# Antibody variants against a microsporidian cytochrome b5 heme-binding domain-containing protein

Target sequence: MDLIRWSREKHRDPSFAPLTADEVSKHNRSDDCWIIMDGVVYDVTDFLRLHPGGVDTIMEYAGKDCTDAFNQAHGYINKNELLFNSIVGVVVER

Starting antibody Fv, with each chain numbered sequentially: VH: QVQLVQSGGGLVQPGGSLRVSCAASGFTLSHFNMDWVRQAPGKGFEWVGRSKNKKDGYTTEYAASVRGRFTISRHTSEDLLYLELNTVKTEDTAVYFCARALTLHFGIGVSLNLLPIWGQGTMVTVSS VL: DIQMTQSPSSVSASVGDRVIITCRASQGIDNELAWYQQKPGRAPRLLIYDADLLASGVPSRFSGRGSGTEFTLTINSLQPEDFATYYCQQLDNLPLTFGGGTKVEIK

In silico complex, binder last:
Amino acid sequence: MDLIRWSREKHRDPSFAPLTADEVSKHNRSDDCWIIMDGVVYDVTDFLRLHPGGVDTIMEYAGKDCTDAFNQAHGYINKNELLFNSIVGVVVER
Amino acid sequence: QVQLVQSGGGLVQPGGSLRVSCAASGFTLSHFNMDWVRQAPGKGFEWVGRSKNKKDGYTTEYAASVRGRFTISRHTSEDLLYLELNTVKTEDTAVYFCARALTLHFGIGVSLNLLPIWGQGTMVTVSS
Amino acid sequence: DIQMTQSPSSVSASVGDRVIITCRASQGIDNELAWYQQKPGRAPRLLIYDADLLASGVPSRFSGRGSGTEFTLTINSLQPEDFATYYCQQLDNLPLTFGGGTKVEIK
Repeated sequence: MDLIRWSREKHRDPSFAPLTADEVSKHNRSDDCWIIMDGVVYDVTDFLRLHPGGVDTIMEYAGKDCTDAFNQAHGYINKNELLFNSIVGVVVER
Repeated sequence: QVQLVQSGGGLVQPGGSLRVSCAASGFTLSHFNMDWVRQAPGKGFEWVGRSKNKKDGYTTEYAASVRGRFTISRHTSEDLLYLELNTVKTEDTAVYFCARALTLHFGIGVSLNLLPIWGQGTMVTVSS
Repeated sequence: DIQMTQSPSSVSASVGDRVIITCRASQGIDNELAWYQQKPGRAPRLLIYDADLLASGVPSRFSGRGSGTEFTLTINSLQPEDFATYYCQQLDNLPLTFGGGTKVEIK
């Protein structure tokens, strides 16, 4: 299973709550993992728990902004539409 | 920003040799499988071959139509991909594209055979 | 090798028309199919991957569907910039193989 299919099967309402980068950075463990892409925060914890062997590159960016790295590898992906069910907030500048 | 810039190409006589090049910009070439795909004038696409990434030893695979005549290689320090066309035939006349195949980076499991990034193409004409 | 059969070979259409392009695989490939758009003298542009996922920057008037051996690309309300040649590609196995193309022309 991959991140795209996992996210599409998730039946969770997104949250667009304002979050600071400092708050997001605390979610940096394999059992509590958030990532930031284009200012949107995604909770990918359950994906990592279910699929630990294939996602080491996600852990490199746990609690961090992975926009440039993701776009370099997967610029063809429509991130917000695809990962909609994993959204937990948006990053704000204070 | 991520792009492939091709060079080389041109006119070559049947039985001759030619090298075309592909340079990575905005990403590290060694992390990706790289493919060559050709398009004869007015025709569709034919896959030529693949160089696997550094993790997989840069091993290569070729279409039956070019196996033994074409060689895919990389410049280890310069982020360059090469296609060497040897013993060329008139049916090798085509625009040659390099393309970056997908990677499993970030756990994305779209097929590794997807080609989201293409170079601009290089024309090779085999004619007496 | 997986043979990809694409139809029609060409379509003559007007702006605003719906265009449907069909691609058939010689064996089951699940959802492992991509669609590309190519304009003369240019590299192909990825439109759709995994049969129905729209690539970034591709207008929503493009859609894909299908699985197994039968796949379609639909262009709803054709626009002037959509006159091009369209190709499918199976993503299942080497050698990579492509449909023969469908040229969409202005009527």

All structures and effects on binding described here come from computation, not experiment.

## 1. Heavy Ile108→Leu + Pro116→Val

Predicted affinity is lower, and the starting design remains the parent sequence. In CDR-H3, Ile108 packs against target Leu3, Ile4, Phe70, His74 and Ile77, while Pro116 rests on target Tyr76. The variant has no reliable pose. Altered branching or a looser backbone could be responsible, but the substitutions cannot be separated.

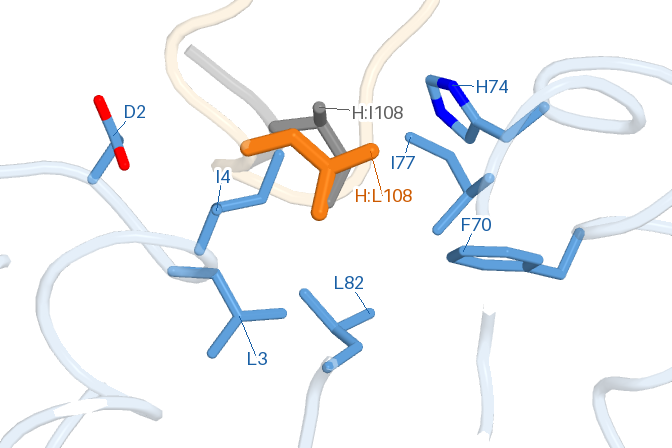
Heavy Ile108→Leu near target Leu3, Ile4, Phe70, His74 and Ile77, with the old side chain gray, the new one orange and target residues blue. Only one of the repeated predictions is pictured each time, with dashes for its possible hydrogen bonds; some don't hold up in repeat predictions, and the text doesn't count them.

## 2. Heavy Ile108→Phe

This variant also has lower predicted affinity and is dropped. The model cannot place it with confidence. Phenylalanine is hydrophobic too, but its broad ring may not fit where isoleucine nestles among target Leu3, Ile4, Phe70 and Ile77.

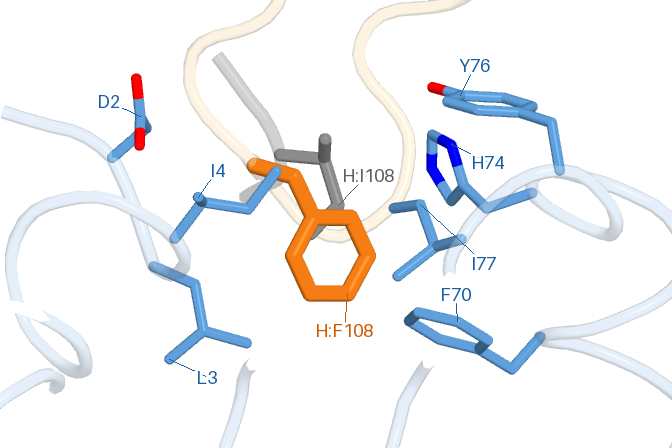
Heavy Ile108→Phe laid onto the earlier pose, near target Leu3, Ile4, Phe70 and Ile77.

## 3. Heavy Leu102→Ile

Predicted affinity is higher, making this the new parent sequence. Leu102 in CDR-H3 packs on target His74 and Tyr76, whereas isoleucine keeps only Tyr76. Heavy Val110 also gains a backbone hydrogen bond to target Asp2. Branching closer to the backbone may help settle the loop.

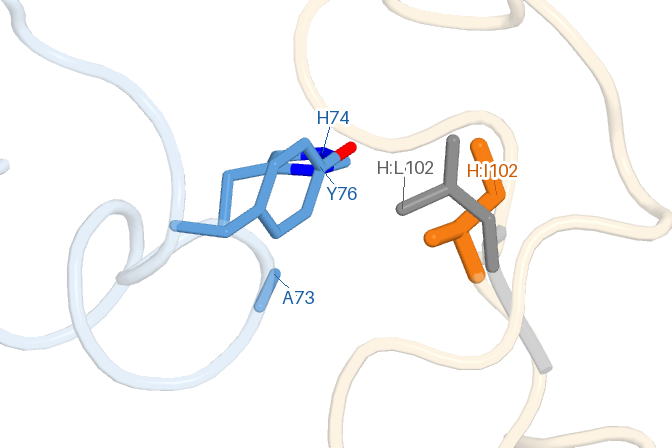
Heavy Leu102→Ile beside target Ala73, His74 and Tyr76.

## 4. Heavy Ile108→Arg + light Tyr49→Arg

Predicted affinity is about the same, and the parent sequence stays. Ile108 sits against target Ile4, Phe70, His74 and Ile77, and framework Tyr49 against target Tyr76. Neither arginine makes a steady contact, and the antibody adopts a different pose. The tie therefore does not show that the original site accepts charge.

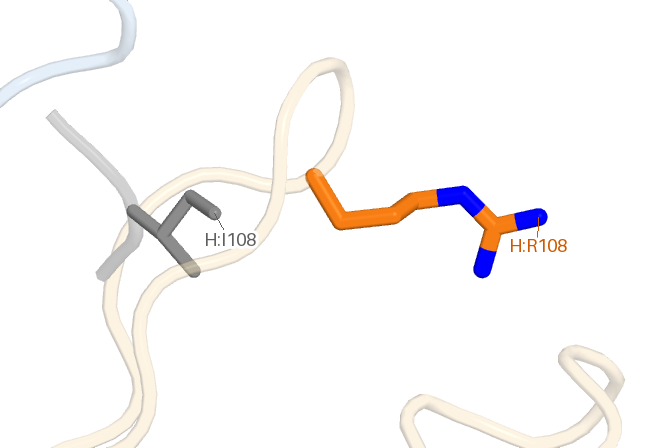
Heavy Ile108→Arg with the old binder laid onto the new pose, where no target residue is close enough to draw.

## 5. Heavy Phe27→Tyr

The substitution leaves predicted affinity essentially unchanged and is not kept. Both rings pack on target Gln72 from CDR-H1, and the added hydroxyl appears to contribute little.

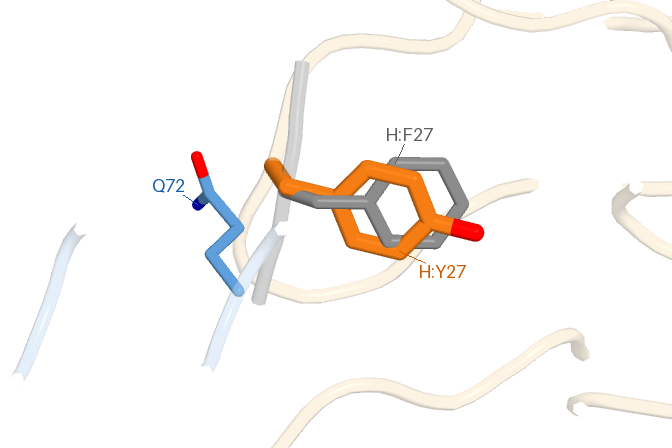
Heavy Phe27→Tyr beside target Gln72.

## 6. Heavy Phe27→Gln

Glutamine gives lower predicted affinity, so Phe27 stays. The ring's packing on target Gln72 gives way to an uncertain pose, leaving no contacts from which to explain the loss.

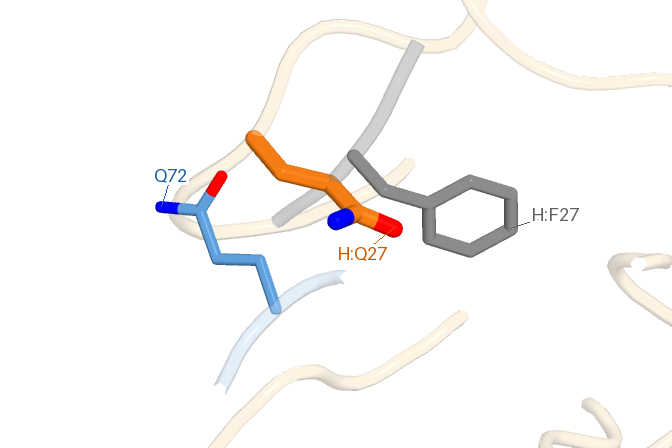
Heavy Phe27→Gln next to target Gln72.

## 7. Heavy Leu114→Tyr

Predicted affinity is far lower, and the variant is discarded. Leu114 in CDR-H3 packs on target Tyr76, but with tyrosine no dependable pose emerges. Heavy Pro116 and light Leu46 and Tyr49 also surround that target ring, so a larger side chain may crowd it.

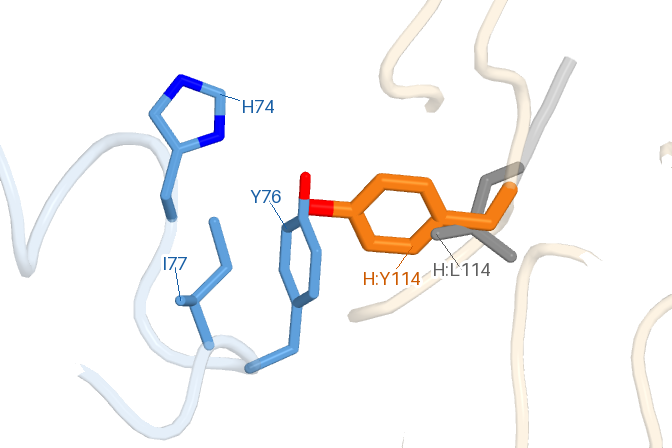
Heavy Leu114→Tyr laid onto the earlier pose, near target His74, Tyr76 and Ile77.

## 8. Heavy Phe106→Ile + light Leu54→Thr

The pair has much lower predicted affinity and is rejected. Phe106 in CDR-H3 lies against target Ile58, Tyr61, Cys66, Ala69 and Phe70, with a backbone hydrogen bond to target Thr57. Leu54 in CDR-L2 only grazes target Asn78. The variant's pose is unreliable. Losing the well-packed ring is the likelier cause, though it is not tested alone.

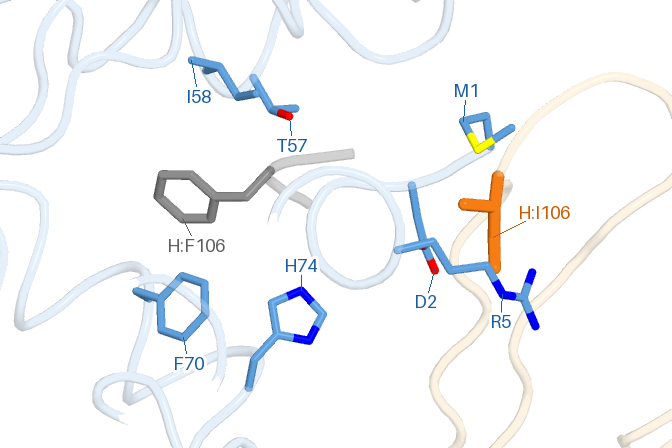
Heavy Phe106→Ile laid onto the earlier pose, near target Thr57, Ile58, Phe70 and His74.

## 9. Heavy Pro116→Arg

Arginine leaves predicted affinity far lower, and the parent sequence is retained. Proline packs on target Tyr76, while the variant cannot be placed reliably. A long, charged side chain probably suits this snug spot poorly, and the loop also loses proline's rigidity.

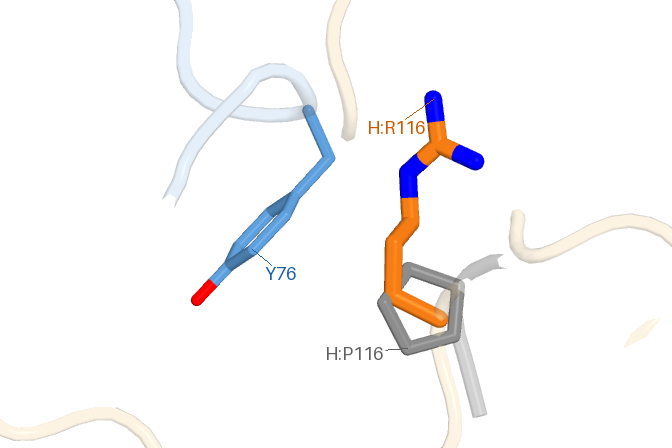
Heavy Pro116→Arg beside target Tyr76.

## 10. Heavy Ile102→Val

Predicted affinity is higher, and Val102 is carried forward. Valine keeps isoleucine's packing on target Tyr76. Elsewhere, light Leu54 gains a backbone hydrogen bond to target Asn78, and heavy His105 loses its packing on target Ala73. A smaller β-branched side chain may let the antibody seat more closely around Tyr76.

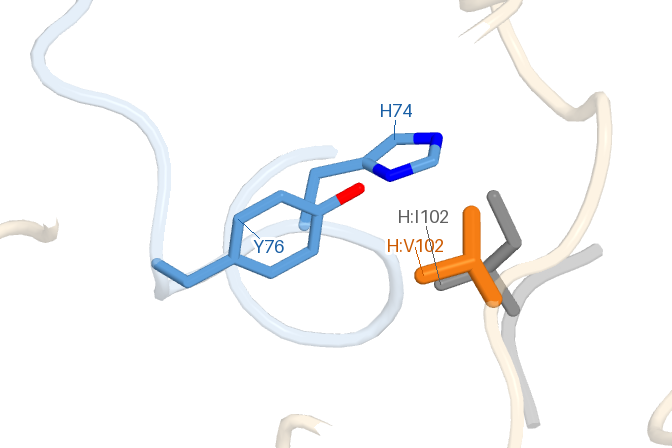
Heavy Ile102→Val near target His74 and Tyr76.

## 11. Heavy Thr103→Gly

With glycine, predicted affinity is much lower, so Thr103 remains. Threonine only brushes target Ala73 and His74, and glycine makes no steady contact. So small a change in contacts hardly explains the drop, which may instead reflect added flexibility in CDR-H3.

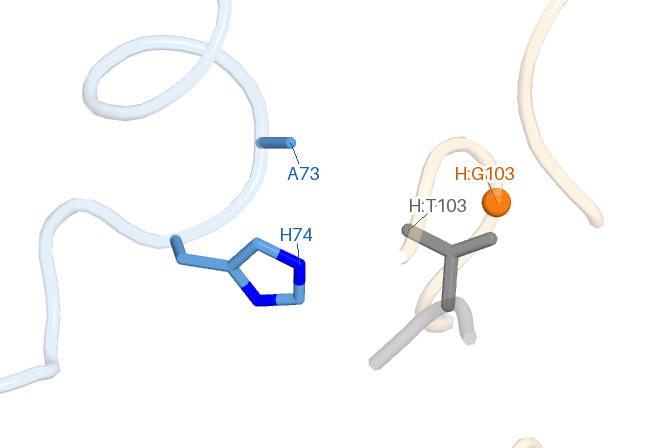
Heavy Thr103→Gly near target Ala73 and His74.

## 12. Heavy Gly109→Lys + Leu114→Pro

Predicted affinity is far lower, and neither substitution is adopted here. In the parent sequence, the Gly109 backbone hydrogen-bonds to target Asp2 and Leu114 packs on target Tyr76. The variant yields no trustworthy pose. Both substitutions restrict the CDR-H3 backbone, and either could distort it.

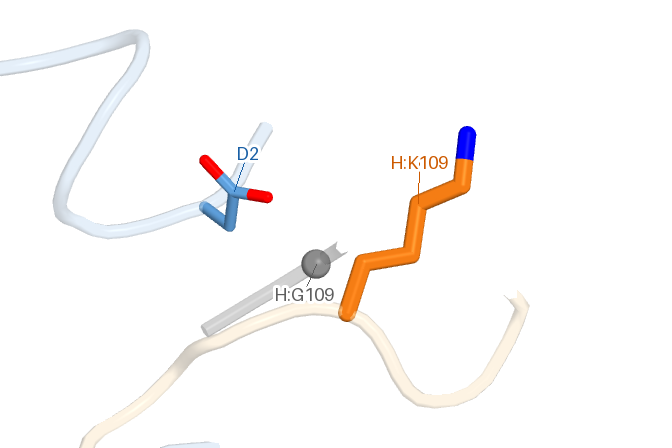
Heavy Gly109→Lys beside target Asp2.

## 13. Heavy Phe27→Asp + Thr103→Ala

There is little change in predicted affinity, and the parent sequence stands. Asp27 still packs on target Gln72, while Ala103 grazes target His74 but no longer Ala73. Heavy Leu104 and His105 gain packing on target Gly54 and Ala73, respectively, and heavy Phe106 gains a backbone hydrogen bond to target Thr57. Heavy Arg100 loses its bond to the target Ala73 backbone.

In this combination, position 27 needs no ring, which leaves glutamine's result unexplained. Tolerance of Ala103 fits the idea that glycine's problem is flexibility.

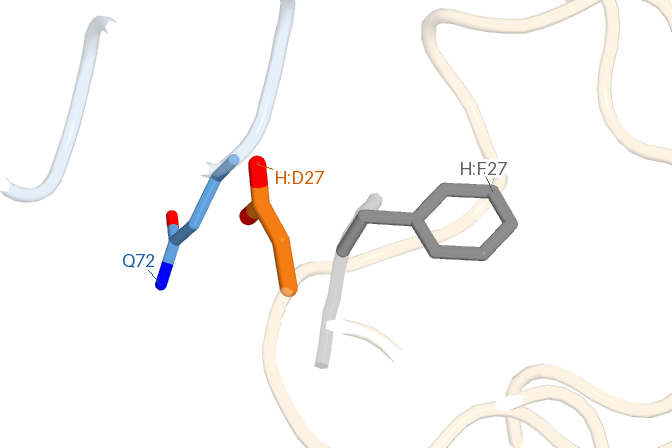
Heavy Phe27→Asp beside target Gln72.

## 14. Heavy Phe106→Val + Gly107→Asn

This variant is set aside with far lower predicted affinity. Phe106 covers target Thr57, Ile58, Tyr61, Cys66, Ala69 and Phe70, and Gly107 forms a backbone-to-backbone hydrogen bond with target Leu3. No convincing pose remains. Valine may underfill the ring's site, or asparagine may disturb the adjoining backbone.

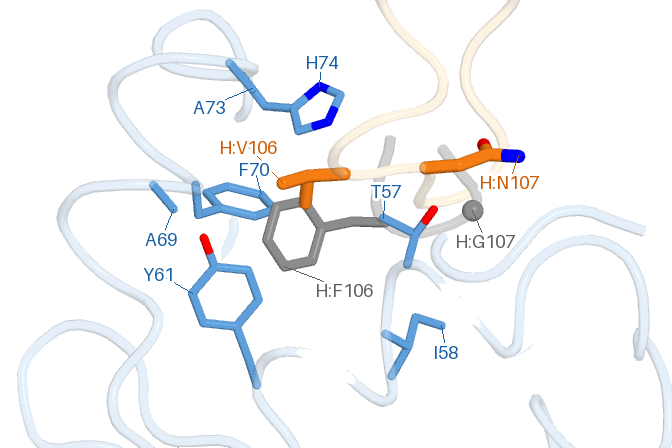
Heavy Phe106→Val + Gly107→Asn near target Thr57, Ile58, Tyr61, Ala69 and Phe70.

## 15. Heavy Phe32→Tyr + Leu104→Pro

Predicted affinity is higher, and both substitutions enter the parent sequence. Tyr32 in CDR-H1 lightly touches target Gln72 and Ala73, where phenylalanine has no steady contact. Neither leucine nor proline at 104 engages the target steadily, and heavy Ile108 loses its packing on target Leu3. These contacts do not explain the gain. Proline may stiffen CDR-H3, but its effect is not isolated.

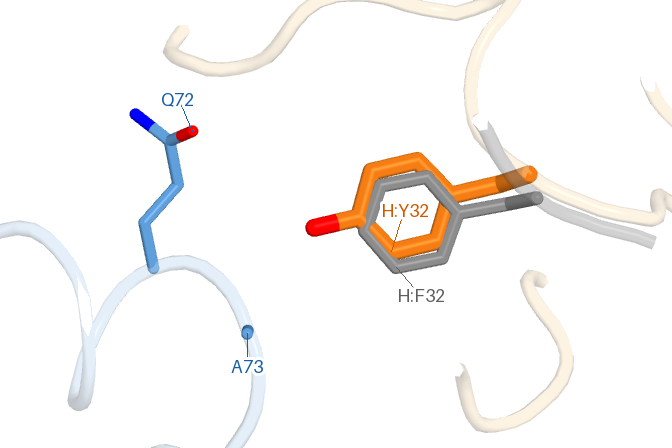
Heavy Phe32→Tyr near target Gln72 and Ala73.

## 16. Heavy Gly109→Lys + Val110→Thr

The pair gives higher predicted affinity and is kept. Lys109 preserves glycine's backbone hydrogen bond to target Asp2 and adds packing against it. Val110 only skims target Asp2 and Tyr76, whereas Thr110 forms a backbone hydrogen bond to Asp2. Heavy Phe106 regains its backbone bond to target Thr57.

A positive charge and a polar neighbor plausibly suit the acidic Asp2, although no salt bridge is modelled and the credit cannot be divided. Tolerance of Lys109 here points to Pro114 as the likelier problem in variant 12.

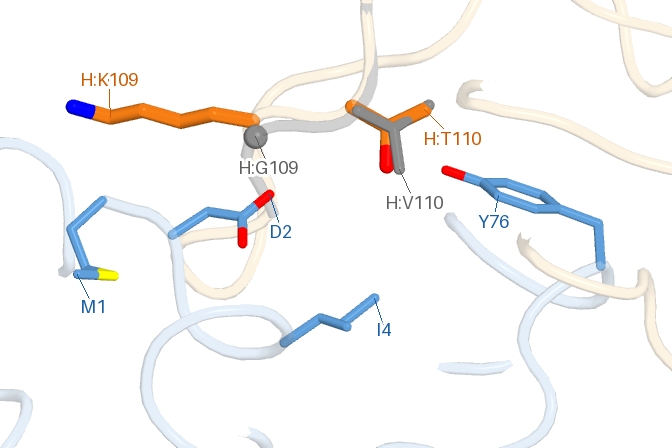
Heavy Gly109→Lys + Val110→Thr near target Met1, Asp2, Ile4 and Tyr76.

## The resulting design

Variant 16 is the best overall, with a confidently modelled interface and far higher predicted affinity than the start. It carries heavy Phe32→Tyr + Leu102→Val + Leu104→Pro + Gly109→Lys + Val110→Thr, and its light chain is unchanged.

Final sequence: VH: QVQLVQSGGGLVQPGGSLRVSCAASGFTLSHYNMDWVRQAPGKGFEWVGRSKNKKDGYTTEYAASVRGRFTISRHTSEDLLYLELNTVKTEDTAVYFCARAVTPHFGIKTSLNLLPIWGQGTMVTVSS VL: DIQMTQSPSSVSASVGDRVIITCRASQGIDNELAWYQQKPGRAPRLLIYDADLLASGVPSRFSGRGSGTEFTLTINSLQPEDFATYYCQQLDNLPLTFGGGTKVEIK

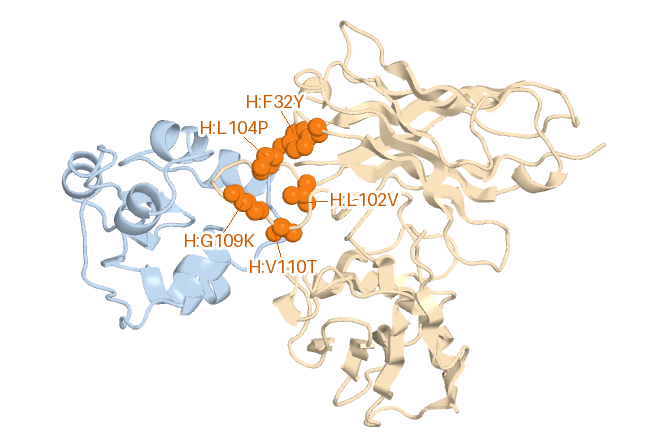
The final complex, with the target pale blue, the antibody pale orange and side chains that differ from the start as orange spheres.

## What the predictions favor

The predictions favor a CDR-H3 that presents an aromatic ring and a branched aliphatic side chain to the target's largely hydrophobic surface. Heavy Phe106 covers target Ile58, Tyr61, Cys66, Ala69 and Phe70, while heavy Ile108 meets target Leu3, Ile4, Phe70, His74 and Ile77. Between them, heavy Gly107 bonds to the target Leu3 backbone.

Target Tyr76 is the other focus. It favors compact nonpolar heavy-chain partners, namely Val102, Leu114 and Pro116, supported by light Leu46, Tyr49 and Ser56. Toward the edges, heavy Lys109 and Thr110 together suit target Asp2, and heavy Arg100 bonds to the backbone of target Gln72 and Ala73. Heavy position 27 has some latitude, and the pairing of heavy Tyr32 with Pro104 is worth keeping despite little direct contact.

In the heavy chain, the predictions argue against Phe108, Tyr114, Arg116, Gly103 and Gln27, each unfavorable alone. Smaller aliphatic residues at 106 and proline at 114 also look risky, though that evidence comes only from paired substitutions.